# Minibinder changes against a Mov34/MPN/PAD-1 family protein

The target was a Mov34/MPN/PAD-1 family protein from the DPANN group, possibly a single domain of it.

Target sequence: MAWKIKHTVVHAILESAKHTYPDEFIALLGGNNKEQTITELVILPAIFGSEHAELRTDLLPFNANTVGSIHSHPGYSNRPSPEDLDTFAELGPIHLIVCEPFTEHNMAAYDQNGRKIQLQIVSEIQQK

Starting binder sequence: SETEELYEFVRRKRENSIEYLAEVERMLAEGEGDREFLEKLAEGYRQGIAILEAILADLEKELQ

Predicted structure:
């Protein structure tokens, strides 16, 4: 049950979180659910949050390759809040949270139910 | 290098966001869709683009 993520995507997340602080950075993750791989980052508008159920998906830069979400916590915990868990149930099988200090070590992965899962950072991912 | 790869990745994300913002702005100009929602969406893309531009500026310093 380990998901794989490209190192470049991880570093893009970390830089984005640093530049968005003290606000939360939020984005969608692109990849392949069958292979359990994350290879893309889809930057979301700041207003996407709790109103995403009313969005027209054809207006957003995501599609069948969207596998989950990533957001940062302006604080020292990468554990999901109750509000995070509601979002996870709606947005796919894999969810990442990174907390301060924004480094690879402080990134955690969760499934759709908020259960912690393994994340492997890799330099390359074969695409089918 | 890793910095060059990250730079190109972020540069591409910025270009994608600009393209999506342009489509939202076209819809607003033509009166297509929900105006209040589209205005919020456009502002969200503008904020995201600004963040990506700040990242690119920092990476450019590393590449010098």
């Amino acid at each position: 049950m380990a998901w794989k993520i490209k190192h470049t995507v991880v570093h893009a997340i970390l830089e984005s979180a640093k530049h968005t602080y003290p606000d939360e950075f939020i984005a969608l993750l692109g990849g392949n659910n069958k292979e359990q791989t994350i290879t893309e980052l889809v930057i979301l508008p700041a207003i996407f949050g709790s109103e995403h159920a009313e969005l027209r998906t054809d207006l957003l830069p995501f599609n069948a390759n969207t596998v989950g979400s990533i957001h940062s916590h302006p604080g020292y915990s990468n554990r999901p809040s109750p509000e995070d868990l509601d979002t996870f149930a709606e947005l796919g099988p894999i969810h990442l949270i990174v907390c301060e200090p924004f480094t690879e070590h402080n990134m955690a992965a969760y499934d759709q139910n908020g259960r912690k899962i393994q994340l492997q950072i890799v330099s390359e991912i074969q695409q089918k | 290098s890793e910095t060059e790869e990250l730079y190109e990745f972020v540069r591409r994300k910025r270009e994608n966001s600009i393209e999506y913002l342009a489509e939202v702005e076209r819809m607003l100009a033509e009166g297509e869709g929900d105006r209040e929602f589209l205005e919020k969406l456009a502002e969200g893309y503008r904020q995201g683009i600004a963040i990506l531009e700040a990242i690119l500026a920092d990476l450019e310093k590393e590449l010098q």

All structures and binding changes came from a computational model of the interface, and none was measured.

## Step 1: E19R/K40R

In the prediction, E19R/K40R appeared to compromise binding. Binder position 19, on helix 1, made no steady target contact with either side chain. On helix 2, K40 had packed against target I47, whereas R40 only grazed target H52. That lost packing may have contributed, and the starting design remained the current lead.

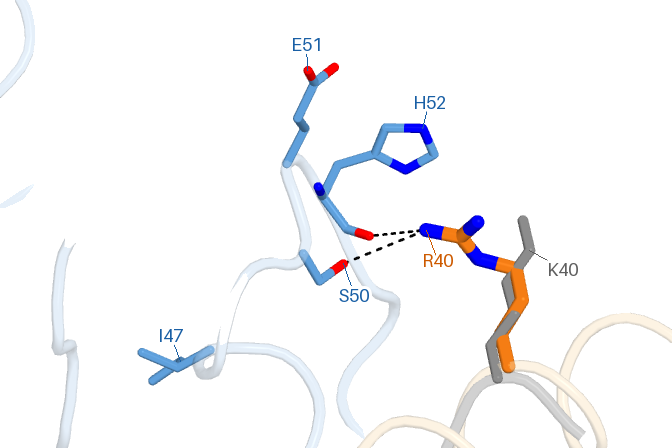
K40R near target I47, S50, E51 and H52, with the old side chain in gray, the new one in orange and target residues in blue. In every panel, a dashed line is a polar contact in that particular model; the description keeps to bonds found in a majority of the models.

## Step 2: S17D/Y20I

For S17D/Y20I, predicted binding held about level. Position 17 on helix 1 stayed marginal, brushing target P61 instead of I43. Y20 had rested on P61, and the branched I20 also reached target L59 and L60. Other contacts came and went without net benefit, and the pair was dropped.

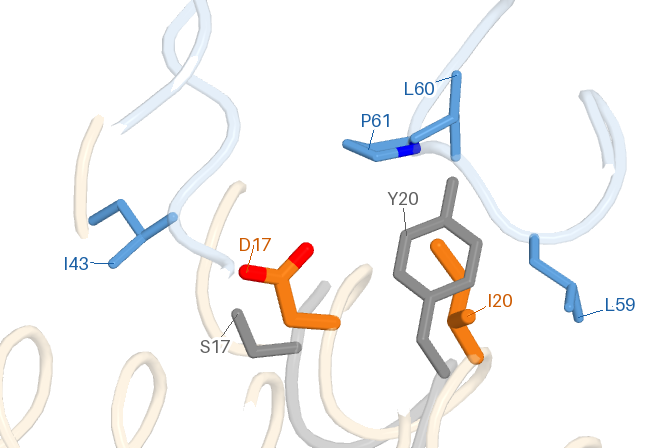
Y20I and S17D with target I43, L59, L60 and P61.

## Step 3: M27I/I51Y

With M27I/I51Y included, the binder was expected to underperform the current lead by a wide margin. M27 on helix 1 had lightly touched target L59, and I51 on helix 2 had packed against target T20. The variant had no reliable pose, so its contacts could not explain the loss. It was discarded.

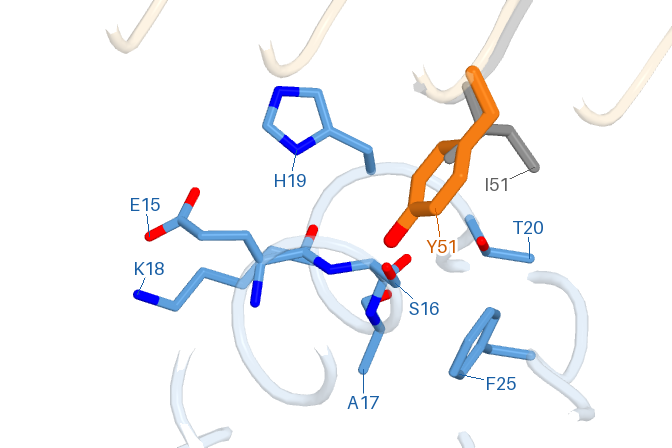
I51Y laid onto the earlier design's pose, near target S16, H19 and T20.

## Step 4: K13P/L41A

After K13P/L41A, the complex was predicted to form far less readily. Binder K13 had formed a salt bridge with target E40 and packed on target L41; proline kept only faint contacts and probably strained helix 1. On helix 2, alanine surrendered most of the packing that binder L41 had made with target P45 and L59. Either change could have been responsible, and neither was kept.

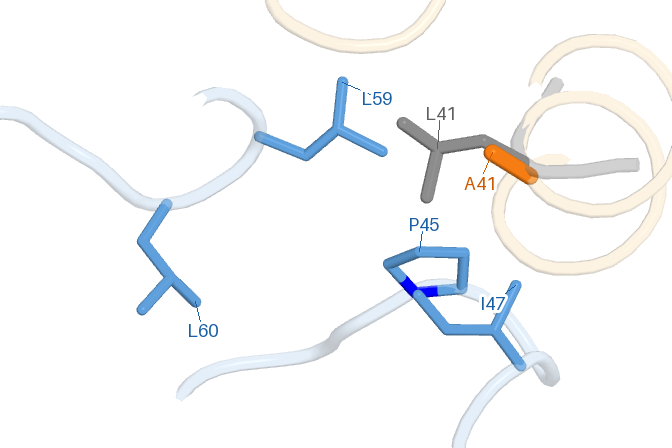
Binder L41A with target P45, I47, L59 and L60.

## Step 5: F9V/Y20W

F9V/Y20W sent predicted binding sharply downward. On helix 1, F9 had covered target T8, V9, A12 and L41, and Y20 had lain against target P61. The variant could not be placed with confidence and was set aside. Valine may have been too small to replace the phenyl ring, but this step did not separate the changes.

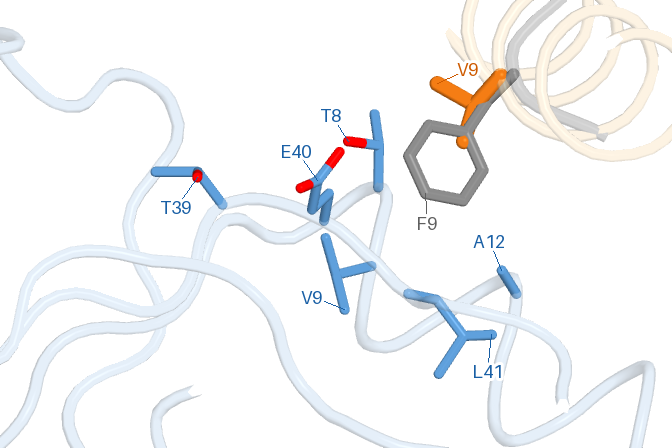
F9V with target T8, V9, A12 and L41.

## Step 6: Y20W/Q47M

Y20W/Q47M left the binder about equally potent in the model. W20 spread across target L59, L60 and P61, while position 47 on helix 2 lost its faint touch on target A46. The pair was not kept, but the tolerance of tryptophan here pointed to F9V as the likelier problem in step 5.

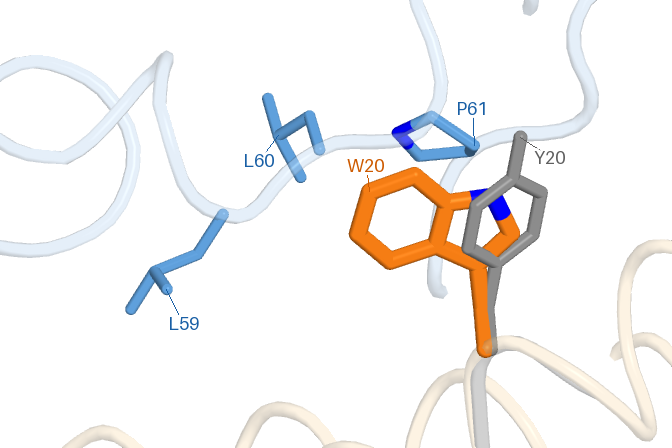
Y20W with target L59, L60 and P61.

## Step 7: L6A

By the calculation, L6A appeared to compromise binding severely. L6 on helix 1 had packed against H11 and A12 of a target helix, and the alanine variant found no dependable pose. A methyl group presumably left too much of this surface uncovered. Leucine stayed.

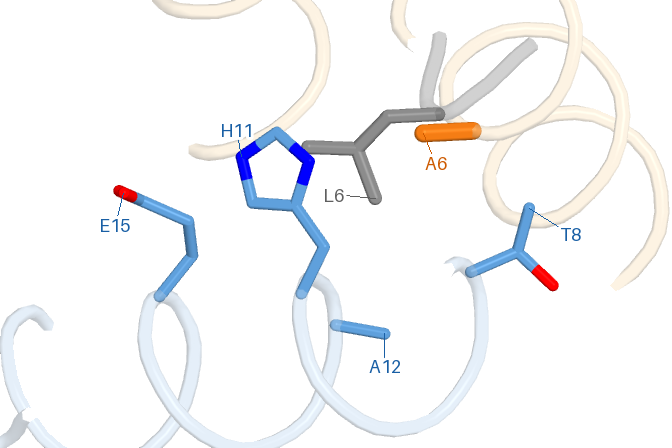
L6A with target T8, H11, A12 and E15.

## Step 8: E2F/K13Q

With E2F/K13Q, predicted binding improved. Near the start of helix 1, E2 had scarcely reached target H7, whereas F2 packed against H7, T8 and H11. Q13 replaced the lysine's salt bridge to target E40 with a hydrogen bond. The added aromatic packing was a plausible cause, although neither change was tested alone. This design became the current lead.

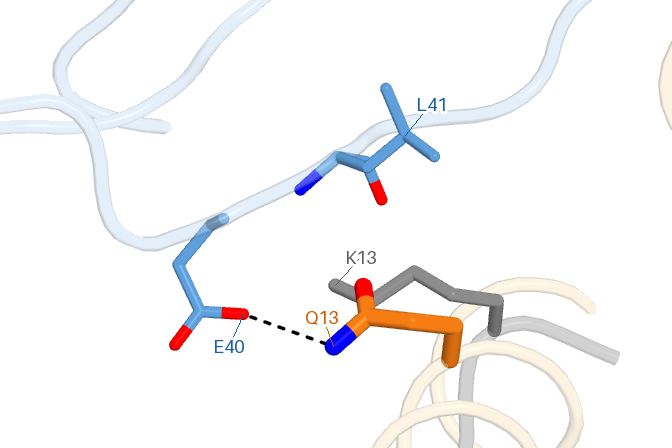
K13Q with target E40 and L41.

## Step 9: I55F

Carrying I55F, the binder was expected to fall short of the current lead. I55 on helix 2 had packed against target E15, S16 and H19. F55 lay on target A12 and E15 instead, and binder A54 also lost H19. The ring seemed too bulky to sit in the same place, and it was rejected.

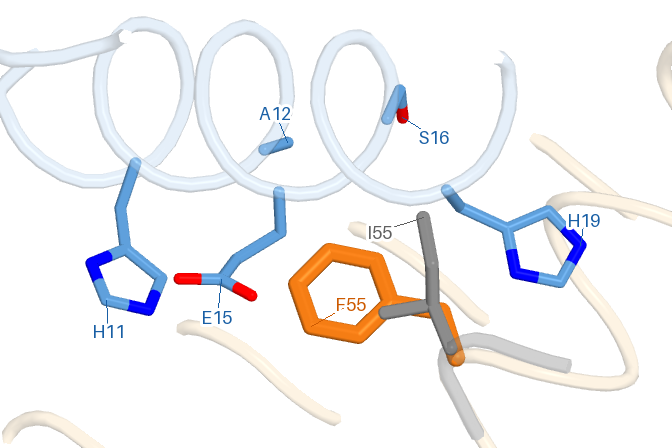
I55F with target A12, E15, S16 and H19.

## Step 10: L52Y

After L52Y, the complex was predicted to form more readily. L52 on helix 2 had packed against target I43. Tyrosine kept that packing and added hydrogen bonds to the backbone of target L41 and I43, while binder Q47 and I51 picked up target P45. Its hydroxyl probably suited this strand, which offered backbone partners beside a hydrophobic side chain. L52Y joined the current lead.

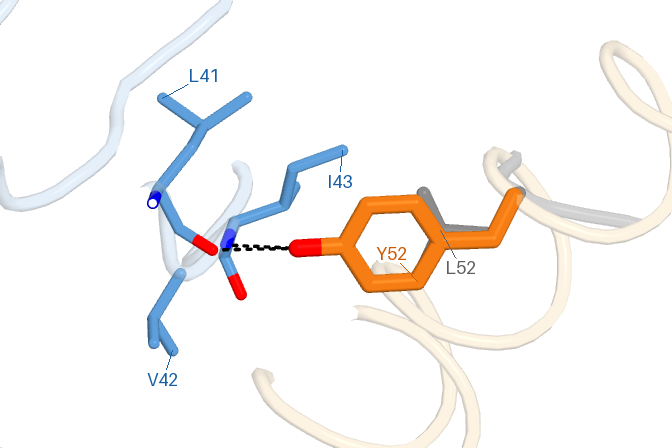
L52Y with target L41, V42 and I43.

## Step 11: F9A/E43R

The predicted direction for F9A/E43R was steeply downward. F9 had spanned target T8, V9, A12, E40 and L41, but alanine retained only T8. Binder position 43 on helix 2 had no steady target contact before or after, so the missing ring was the likelier cause. The pair was dropped.

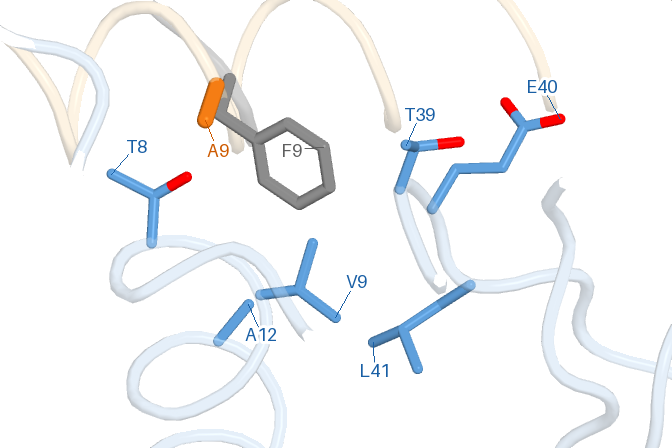
F9A with target T8, V9, A12, E40 and L41.

## Step 12: F9Q/Q13I

F9Q/Q13I rendered the binder much less potent in the model. Q9 hydrogen-bonded to target T8 and the backbone of T39, but gave up packing on target V9, A12 and L41. I13 exchanged the hydrogen bond to target E40 for packing on L41, and the pose shifted. Polar bonds apparently could not replace the ring's hydrophobic coverage, though Q13I may have contributed. Neither change was retained.

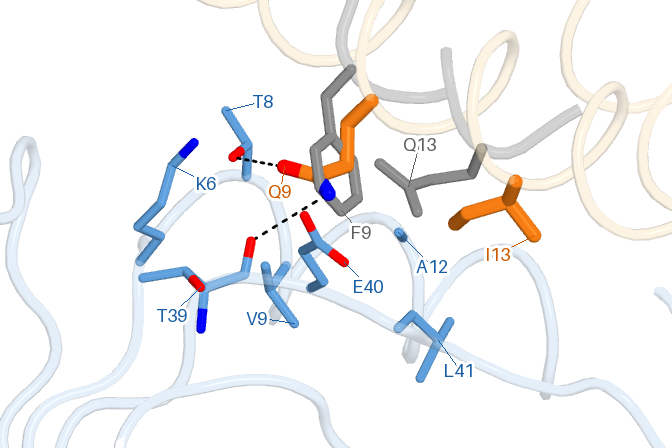
F9Q and Q13I with target T8, T39, E40 and L41.

## Step 13: G48V

In the prediction, G48V appeared to weaken binding greatly. G48 on helix 2 had just skimmed target I43 and P45. Valine packed on I43, but the binder shifted, with L6 losing target A12 and F9 losing target T8 and V9. Glycine was kept; its lack of a side chain probably let the helix approach closely.

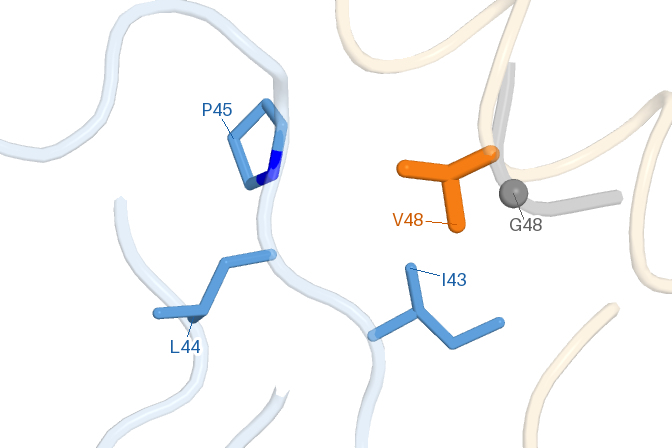
G48V with target I43, L44 and P45.

## Step 14: F2L/E5F

Under F2L/E5F, computed binding worsened greatly. F2 had packed against target H7, T8 and H11, while E5, one helical turn along, had only brushed T8. No trustworthy pose emerged to show whether removing one ring or adding the other did the damage. The current lead stood.

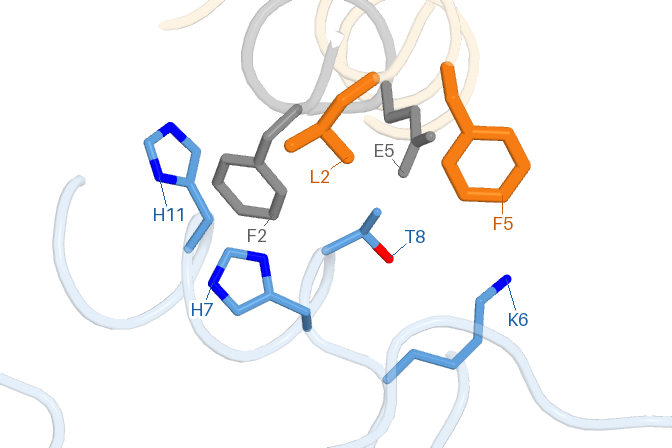
F2L and E5F with target K6, H7, T8 and H11.

## Step 15: Q13V/I51V

With Q13V/I51V present, the binder was expected to trail the current lead. V13 could not hydrogen-bond to target E40 as glutamine had. I51 had packed against target S16, I43 and P45, whereas V51 made only glancing contacts with target S16, H19 and T20. Both valines seemed too short, and the pair was discarded.

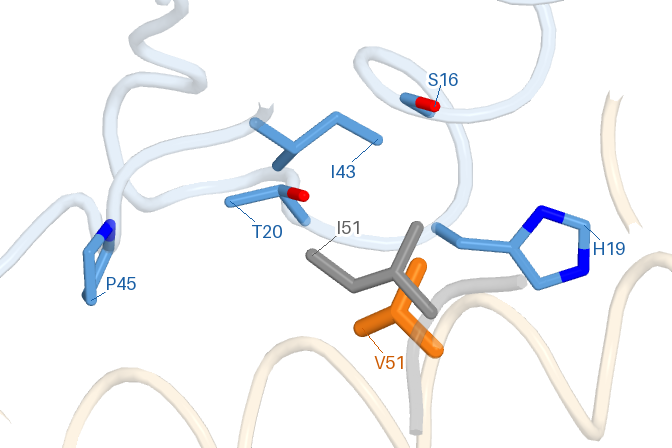
I51V with target S16, H19, T20, I43 and P45.

## Step 16: K40R/I55V

Following K40R/I55V, the complex was predicted to form more readily. Binder K40, which by then formed a salt bridge with target E51, gave way to an arginine packing on target F48. V55 kept target E15 and traded S16 for H19. A compact side chain at 55 was consistent with step 9, while K40R had been part of a loss in step 1, but neither change could be credited alone. Both entered the current lead.

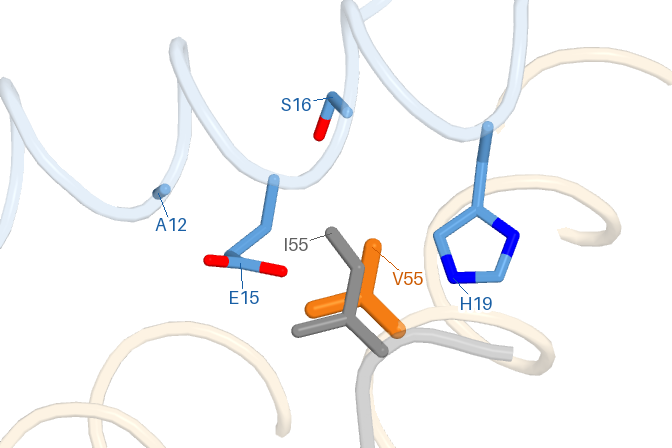
I55V with target A12, E15, S16 and H19.

## Step 17: R12E

R12E moved predicted binding in neither direction appreciably. R12 on helix 1 had formed a salt bridge with target E40. Glutamate made no steady contact, and binder Q13 also lost its hydrogen bond to E40. These polar links therefore seemed to contribute little, perhaps because water competes well for such groups. The change was not adopted.

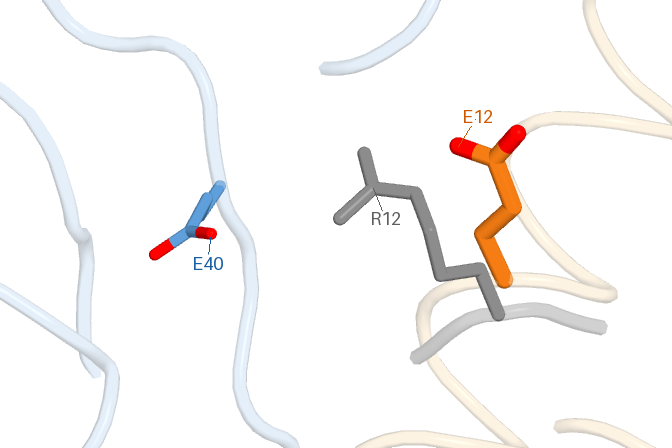
R12E with target E40.

## Step 18: Y45R/Q47L

Y45R/Q47L made the binder far less potent in the model. On helix 2, Y45 had packed against target V42 and L44, and Q47 against target P45. Both replacements touched these residues only lightly. A flexible, charged arginine probably suited the hydrophobic patch less well than a ring, although the changes were not separated. Both were rejected.

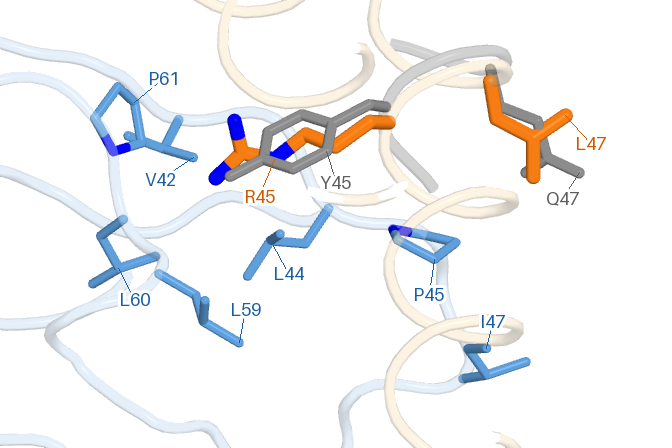
Y45R and Q47L with target V42, L44, P45 and L59.

## The final design

The best design came from step 16 and carried E2F/K13Q/K40R/L52Y/I55V. It was predicted to bind far better than the starting binder, with a confidently modelled interface.

Final binder sequence: SFTEELYEFVRRQRENSIEYLAEVERMLAEGEGDREFLERLAEGYRQGIAIYEAVLADLEKELQ

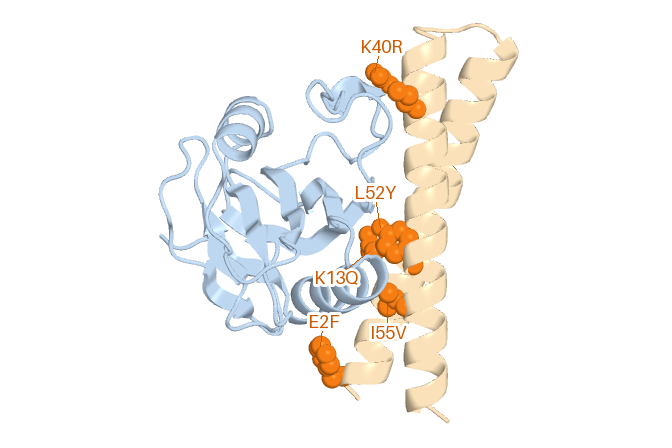
The whole final complex, with the target in pale blue, the binder in pale orange and side chains that differ from the start as orange spheres.

## What this target wants from a binder

On binder helix 1, the predictions favored large hydrophobic side chains: F2 and L6 against the target surface from H7 to A12, and F9 bridging target T8, V9 and A12 to target L41. Every variant that shrank L6 or replaced F9 fared much worse.

On helix 2, they favored Y52, which both packed on target I43 and hydrogen-bonded to the strand's backbone, and glycine at 48 for a close approach. With less certainty, because the changes came in pairs, they favored Y45 over target V42 and L44, I51 between target S16 and I43, and a compact V55 beside target E15 and H19.

Binder position 20 accepted several hydrophobic side chains near target P61, and the polar links to target E40 seemed dispensable. The predictions argued against adding bulk at binder positions 48 or 55, putting proline within helix 1, or trading hydrophobic packing for polar contacts.